Nanobody design against a Pseudomonadota HAD-IIA family hydrolase

The target, a HAD-IIA family hydrolase from Pseudomonadota, possibly a single domain of the protein: MPHFDFFIDIDGVLYDGNLPIEGGPETIRFIRSIGGRILLVTNTTRMSVRRVEEQLASFGYDIPGEEIFSVSQATLDYVTRHYGKARCFLITDDSVEDMFRQAGHTVIQDASPRDVDVVVIGVSKWPDFGQLDAAWHLIEGGAEAIAMHRDPTFPDGGIMRLGLGGIVAALESVTDIPITTIGKPNAGFFQLALAKSGFDPEHTIMVGDSLEADIRGARSVGLKTLFVRSGTNANAPTPVDSDWELPSIGALPKWYRETFQS

The starting nanobody, numbered sequentially rather than by an antibody scheme: EVQLVESGGGLVQTGGSLRLSCTASGSTFSELRLGWYRQVPGTQYELVAGINYRGHPFYEDSVKGRFTISRDNAKNTLYLQMNSLKPEDTGMYYCAGIEPYEIFLSWGQGTQVTVSS

Modelled complex:
Amino acid sequence: MPHFDFFIDIDGVLYDGNLPIEGGPETIRFIRSIGGRILLVTNTTRMSVRRVEEQLASFGYDIPGEEIFSVSQATLDYVTRHYGKARCFLITDDSVEDMFRQAGHTVIQDASPRDVDVVVIGVSKWPDFGQLDAAWHLIEGGAEAIAMHRDPTFPDGGIMRLGLGGIVAALESVTDIPITTIGKPNAGFFQLALAKSGFDPEHTIMVGDSLEADIRGARSVGLKTLFVRSGTNANAPTPVDSDWELPSIGALPKWYRETFQS
Amino acid sequence: EVQLVESGGGLVQTGGSLRLSCTASGSTFSELRLGWYRQVPGTQYELVAGINYRGHPFYEDSVKGRFTISRDNAKNTLYLQMNSLKPEDTGMYYCAGIEPYEIFLSWGQGTQVTVSS
Repeated sequence: MPHFDFFIDIDGVLYDGNLPIEGGPETIRFIRSIGGRILLVTNTTRMSVRRVEEQLASFGYDIPGEEIFSVSQATLDYVTRHYGKARCFLITDDSVEDMFRQAGHTVIQDASPRDVDVVVIGVSKWPDFGQLDAAWHLIEGGAEAIAMHRDPTFPDGGIMRLGLGGIVAALESVTDIPITTIGKPNAGFFQLALAKSGFDPEHTIMVGDSLEADIRGARSVGLKTLFVRSGTNANAPTPVDSDWELPSIGALPKWYRETFQS
Repeated sequence: EVQLVESGGGLVQTGGSLRLSCTASGSTFSELRLGWYRQVPGTQYELVAGINYRGHPFYEDSVKGRFTISRDNAKNTLYLQMNSLKPEDTGMYYCAGIEPYEIFLSWGQGTQVTVSS
């Protein structure tokens, strides 16, 4: 059988809210049993890597934190590569602020901030008006505007909620200055994931539930793609523009054996 | 891929000044994020000063107030004005840049700056 390594989305692939996807843990064990390496890749800003790791463990997954590549880590990597040590105004949760400080960046917490290199937007909750107003003025003053992603909505316990894309749109309504987006489907996100993992793009399969974020994004950097109908685009009409598709990640072991067994 | 060529290094006395230049080709200069890095032999590269695509400068603390980075998009040129030079500023200085959505810096060949006491 050919060797493949796997990028795997989390939400809608391994679990959906508080419900694990059936067969997920068995599939992870299968991938490891055939010598495949795994990197989980996620746009979520709602939970720290530690909390994601804990939630995965509660569902029976054995995936350590170093096999998780979040958009928060991708954003930190971007800022570090582009600025070295930057003065940052963060509209993020506390765990992201701690990550930036540990990497040697200065996190600005002043009510009226000045002398900022970057503004980073990745909140898990809607920021107050004062934070958005400060961000706007810093961006107009020359700081680079960076959003972890721009998804307009996210699911939360069966209810769709306003997502980070709404915050980005609010800022875009008052400025023509471009806002750099880090997360999927941007090629830079997948390039950072490849750099972190050392995976060969020609022998890497992206497993995802979003045709735009996961599938189109991964194809843009030369990855193979496996679409699953367990999440966001479950009802997409056939055909889909993916190398393979499955009803869920639980079907992967049988599919792999049937496809690559000679 | 962007091509970068530095000039302006040399030997200078403590308290003196130098102006480094870096010309770029092979990319749209106005879209680049650019910087000057330095290395003392046996050490890692450190960012000395950078400038984003909008002309926003940023500096390492030890050079703030003494060094000024600037860009001239019409001439495809990045500058570093280095004033009040100190012996600890001695090193190989590299121009570096990154295109939009790239993750690796493109580097020049470097220019030597030596500050004598």

All structures and changes in binding described here are computed predictions, and none has been checked by measurement.

The first step, p.Phe58Tyr in the nanobody's CDR2, is predicted to diminish binding. Phe58 rests against target Tyr83, whereas the tyrosine variant cannot be placed reliably on the target. The added hydroxyl may be hard to accommodate there, though without a dependable model that is a guess. The starting design remains the parent sequence.

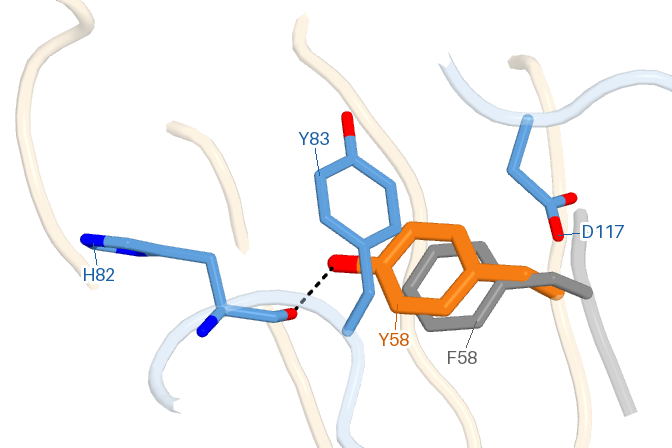
Replacement p.Phe58Tyr near target His82, Tyr83 and Asp117, with the old side chain in gray, the new one in orange and target residues in blue. Dashes in these pictures mark polar contacts in a single prediction; a bond that most other predictions lack is treated as absent in the text.

With p.Ile98Ala in CDR3, predicted affinity increases. Ile98 lies against target His82, which the small alanine only grazes. Elsewhere, binder Phe58 gains contact with His82 and binder Phe104 with target Arg81, although binder Lys64 comes near the similarly charged target Arg87. Removing bulk may let the surrounding residues settle better around this target helix. Ala98 enters the parent sequence.

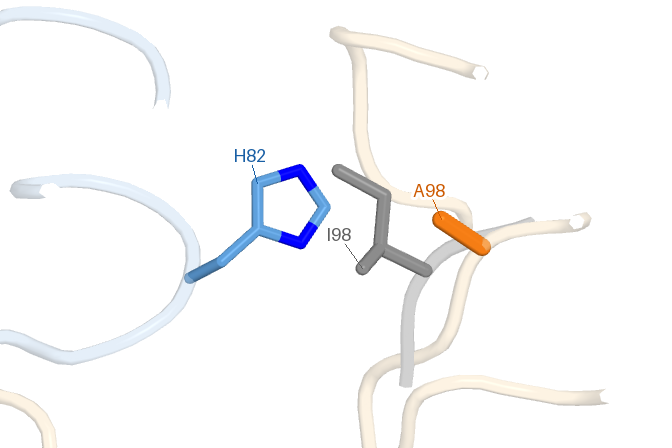
Replacement p.Ile98Ala beside target His82.

Next, p.Ile103Leu in CDR3 leaves predicted affinity about the same. Both residues touch target Tyr78 and Gly188 and form a hydrogen bond from their backbone to target His82, but leucine trades target Leu192 for Ile182. Binder Leu47 also meets target Gly84, and the Lys64 charge pairing disappears. This largely hydrophobic patch seems to accept either shape, and the parent sequence keeps Ile103.

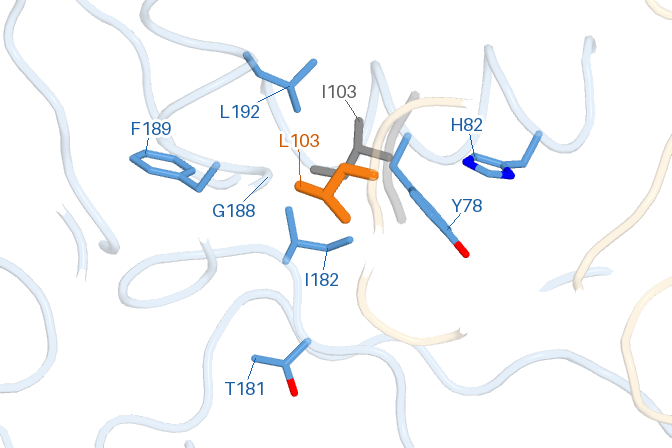
Replacement p.Ile103Leu among target Tyr78, His82, Ile182, Gly188 and Leu192.

The CDR2 replacement p.Asn52Ile is predicted to diminish binding sharply. Asn52 sits against target Tyr83 and hydrogen bonds to the backbone of target Gly142, while the isoleucine variant yields no trustworthy complex. A hydrocarbon side chain cannot make that bond, which may explain the loss. Asn52 is retained.

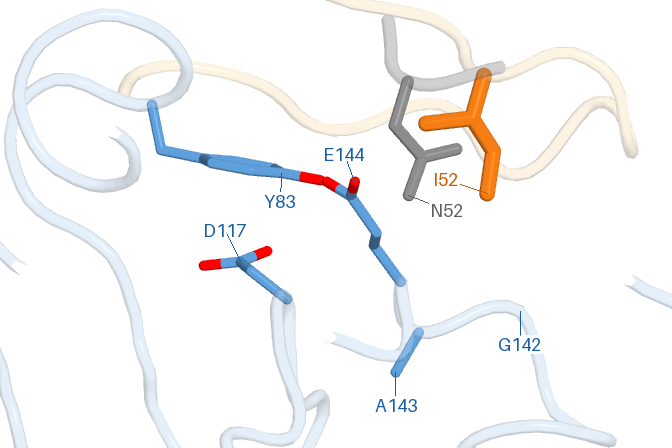
Replacement p.Asn52Ile near target Tyr83, Asp117, Gly142 and Glu144.

Predicted affinity also decreases steeply with p.Asn52Arg, which is not kept. Again no reliable binding arrangement emerges. Arginine can donate hydrogen bonds, but it is much longer than asparagine and probably cannot offer one to the target Gly142 backbone from the same distance.

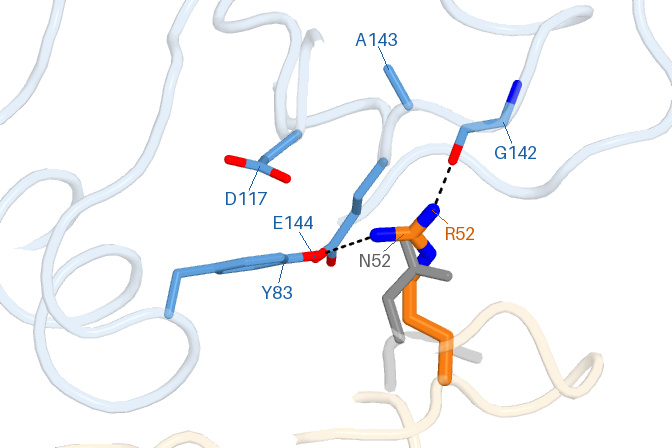
Replacement p.Asn52Arg near target Tyr83, Asp117, Gly142 and Glu144.

In the next step, p.Asn52Thr is predicted to diminish binding, though less severely. Threonine only brushes target Tyr83 and lacks the bond to Gly142, and neighboring binder Tyr53 loses its contacts with target Glu144 and Ile177. Being small and polar is apparently not enough, so the reach and geometry of the asparagine amide seem to matter. The parent sequence is unchanged.

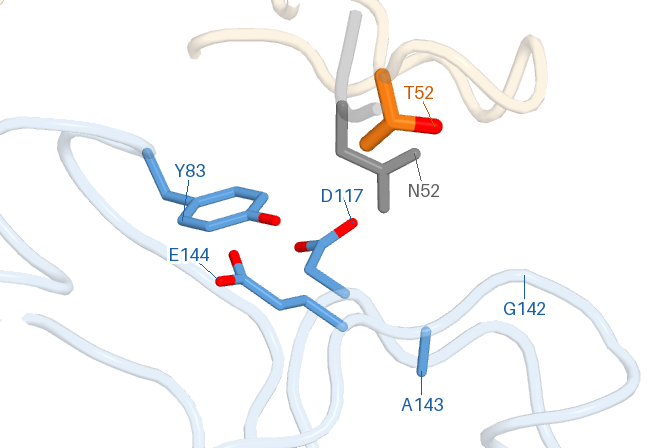
Replacement p.Asn52Thr near target Tyr83, Asp117, Gly142 and Glu144.

Together, p.Tyr53Phe and p.Arg54Gln in CDR2 and p.Ile103Phe in CDR3 are predicted to boost binding. Phe53 keeps the tyrosine's contact with target Glu144 but not, in this model, with Ile177. Gln54 lies against target Gly142 and Ile177 as arginine does, and adds hydrogen bonds to the backbone of target Ile139, Gly142 and Ala143. Its amide, both donor and acceptor, is a natural partner for exposed backbone.

Phe103 preserves the isoleucine's contacts and extends to target Ile182 and Phe189, while binder Phe104 picks up target Ala195. Better hydrogen bonding and fuller packing are both plausible causes, but this step cannot separate them. All three replacements are carried forward.

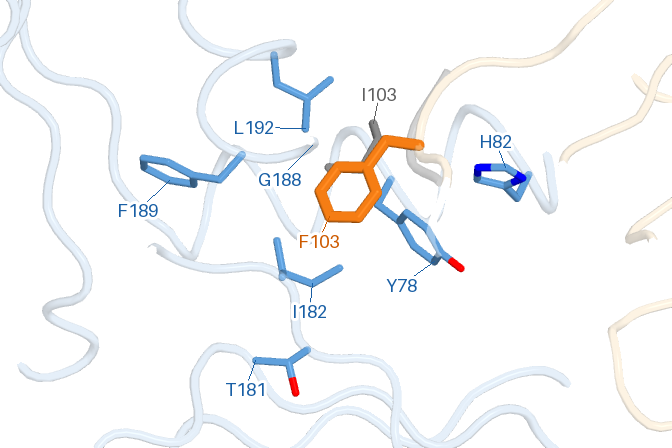
Replacement p.Ile103Phe among target Tyr78, His82, Ile182, Gly188, Phe189 and Leu192.

A large decrease in predicted affinity follows p.Gln54Trp. Tryptophan still touches target Gly142 and Ile177, but the backbone hydrogen bonds vanish, and binder Phe53 comes away from target Glu144. A bulky ring seems a poor substitute for a polar group that fits this stretch of backbone. Gln54 stays.

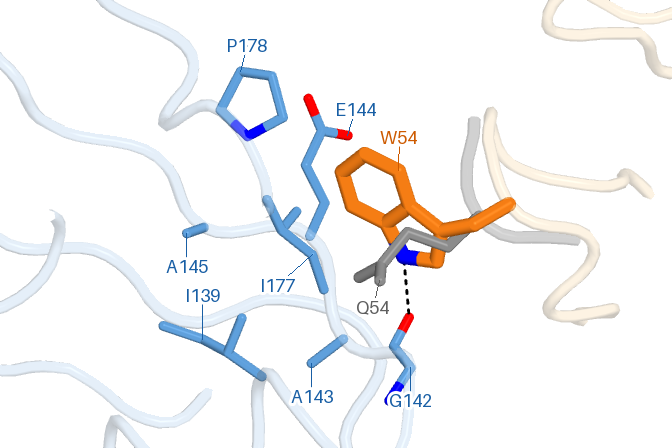
Replacement p.Gln54Trp near target Ile139, Gly142, Ala143 and Ile177.

The CDR3 replacement p.Phe104Leu is predicted to boost binding. Phenylalanine lies against target Arg81, Gln191, Leu192 and Ala195, and leucine keeps all of these except Leu192. The contacts alone do not explain the gain, although a smaller hydrophobic side chain may fit more easily between these helical residues. Leu104 joins the parent sequence.

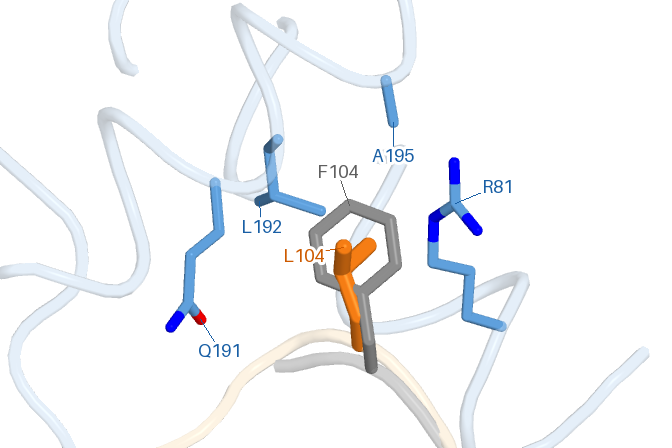
Replacement p.Phe104Leu near target Arg81, Gln191, Leu192 and Ala195.

Combining p.Asn52Lys, p.Tyr101Ser and p.Leu104Tyr greatly decreases predicted affinity. In the parent sequence, Asn52 bonds to target Gly142, Tyr101 in CDR3 skims target Gly188, and Leu104 meets target Arg81, Gln191 and Ala195. The variant has no credible modelled complex. Losing Asn52 is a reasonable suspect given the earlier steps, but the other replacements may contribute, and none is kept.

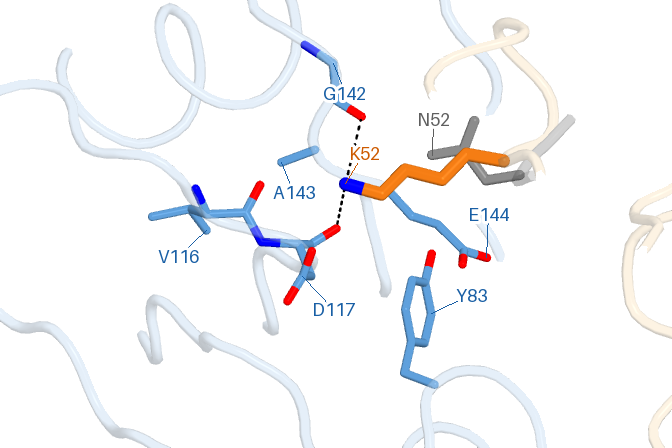
Replacement p.Asn52Lys near target Tyr83, Val116, Asp117 and Gly142.

On its own, p.Leu105Phe in CDR3 is predicted to diminish binding. Both side chains rest on target His82, so the contacts give no clear reason. As at binder position 98, extra bulk beside this histidine may be unhelpful. Leu105 remains.

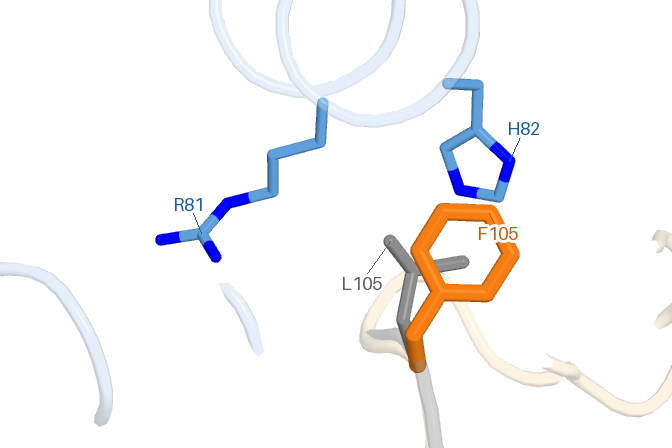
Replacement p.Leu105Phe beside target Arg81 and His82.

Predicted affinity is essentially unchanged by p.Phe103Leu. Leucine gives up target Phe189 but retains Tyr78, Ile182, Gly188, Leu192 and the bond from its backbone to His82, while binder Leu104 gains target Leu192. An aromatic ring therefore seems optional here. Since leucine also matches isoleucine, the earlier three-part gain may owe more to its CDR2 replacements. The parent sequence keeps Phe103.

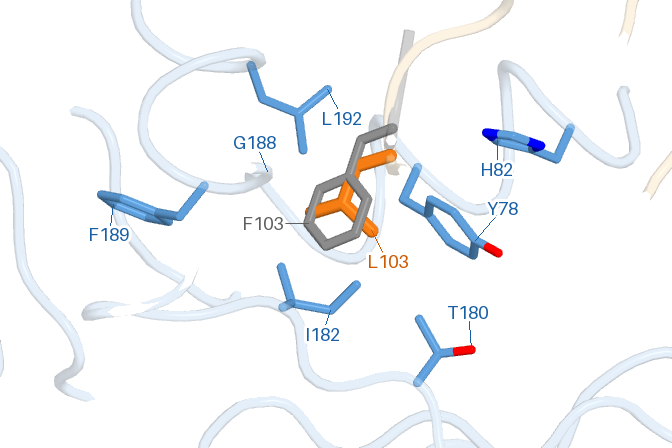
Replacement p.Phe103Leu among target Tyr78, His82, Ile182, Gly188, Phe189 and Leu192.

The step joining p.Asn52Leu, p.Phe58Ser and p.Leu104Ile is predicted to diminish binding greatly. Leu52 touches target Tyr83 but cannot bond to Gly142. Ser58 gives up the ring's packing against target His82 and Tyr83 and only grazes Asp117, and Ile104 exchanges target Ala195 for Leu192.

The wider interface shifts too. Binder Arg33 loses packing against target Tyr78, and binder Gln54 loses packing against Gly142 and its bond to Ala143. New contacts evidently do not compensate: binder Tyr37 bonds to the His82 backbone, binder Phe53 touches Ala143, and binder Asp61 forms a salt bridge with target Arg87. No single replacement can be blamed, and the set is dropped.

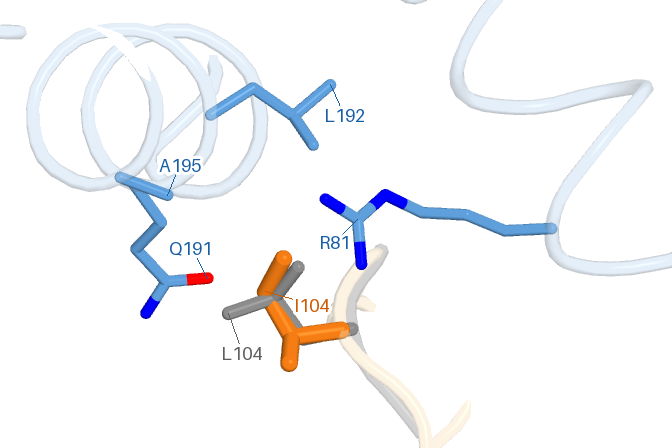
Replacement p.Leu104Ile near target Arg81, Gln191, Leu192 and Ala195.

With p.Phe53Leu, p.Phe58Tyr and p.Phe103Ile, predicted affinity decreases sharply. In the parent sequence's current model, Phe53 covers target Glu144, Ile177 and Pro178, Phe58 covers His82 and Tyr83, and Phe103 occupies the patch around Ile182. The variant cannot be positioned with confidence. Tyr58 is unfavorable alone and Ile103 is tolerated in earlier designs, which casts suspicion on position 58, but Leu53 is never tested separately. All three phenylalanines stay.

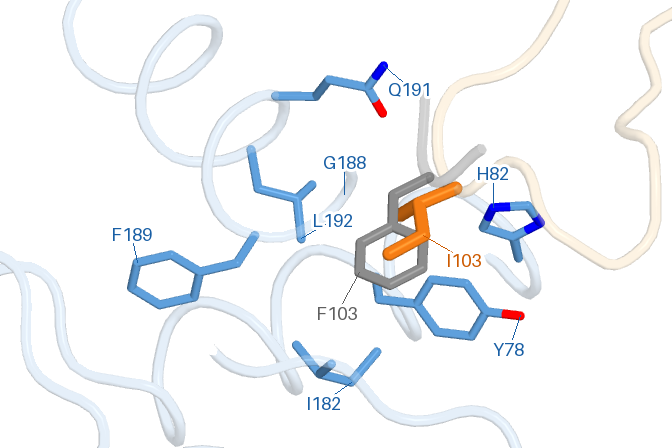
Replacement p.Phe103Ile among target Tyr78, His82, Ile182, Gly188, Phe189 and Leu192.

The single replacement p.Phe103Asn is predicted to diminish binding severely and is not adopted. The phenylalanine's packing against target Tyr78, Ile182, Gly188, Phe189 and Leu192 gives way to a model too uncertain to interpret. Asparagine is close to leucine in size, so its polarity is the likelier problem on this nonpolar surface.

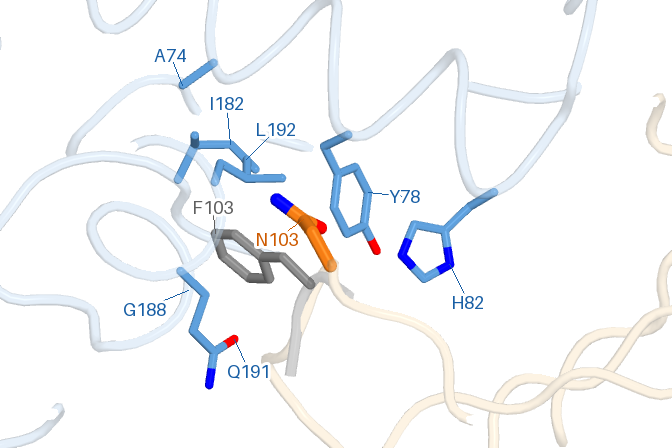
Replacement p.Phe103Asn, laid onto the earlier design's pose, near target Tyr78, His82, Ile182, Gly188 and Leu192.

In CDR3, p.Tyr101Arg is predicted to boost binding. Arginine, like tyrosine, makes only glancing contact with target Gly188, but adjacent binder Glu102 gains a hydrogen bond to target Gln191. The benefit may be indirect, through the way the loop presents Glu102. Arg101 is carried forward.

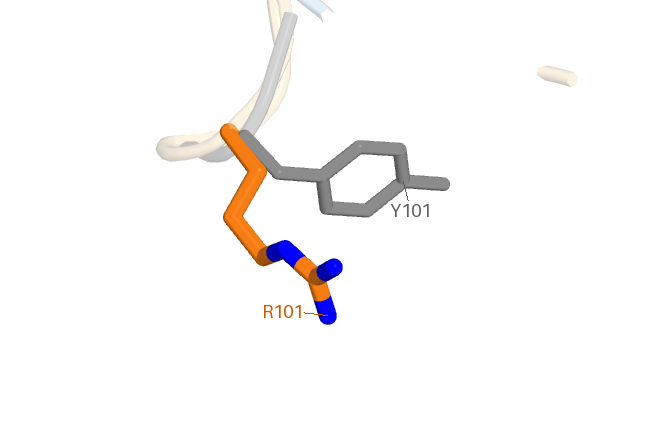
Replacement p.Tyr101Arg, with no target residue close enough to be drawn.

This variant is the best design overall, carrying p.Tyr53Phe, p.Arg54Gln, p.Ile98Ala, p.Tyr101Arg, p.Ile103Phe and p.Phe104Leu. Its predicted affinity is far above that of the starting nanobody, and its interface is modelled with confidence.

Its sequence is: EVQLVESGGGLVQTGGSLRLSCTASGSTFSELRLGWYRQVPGTQYELVAGINFQGHPFYEDSVKGRFTISRDNAKNTLYLQMNSLKPEDTGMYYCAGAEPREFLLSWGQGTQVTVSS

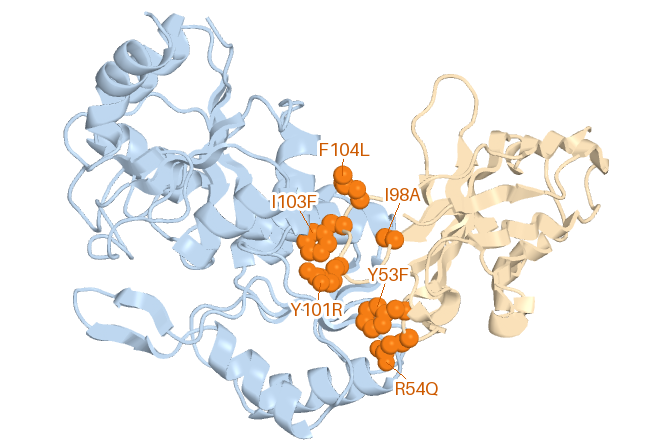
The whole final complex, with the target in pale blue, the binder in pale orange and the side chains that differ from the start as orange spheres.

For this target, the predictions favor compact amides facing the backbone around Ile139, Gly142 and Ala143, supplied by binder Asn52 and Gln54. They favor a sizeable hydrophobic residue at binder position 103, with phenylalanine and leucine about equal, against target Tyr78, Ile182, Gly188 and Leu192. Around target Arg81, His82 and Tyr83, they favor Phe58 together with modest nonpolar side chains at Ala98, Leu104 and Leu105. Arginine is preferred to tyrosine at position 101, despite having little direct contact.

The final model also includes hydrogen bonds from binder Arg33 to target Tyr78, binder Tyr37 to the target Arg81 backbone, binder His56 to target Asp117, and binder Glu102 to target Gln191, although no step tests these binder residues directly. The predictions argue against replacing Asn52, and against tryptophan at 54, tyrosine at 58, a polar residue such as asparagine at 103, and added bulk at 98, 104 or 105.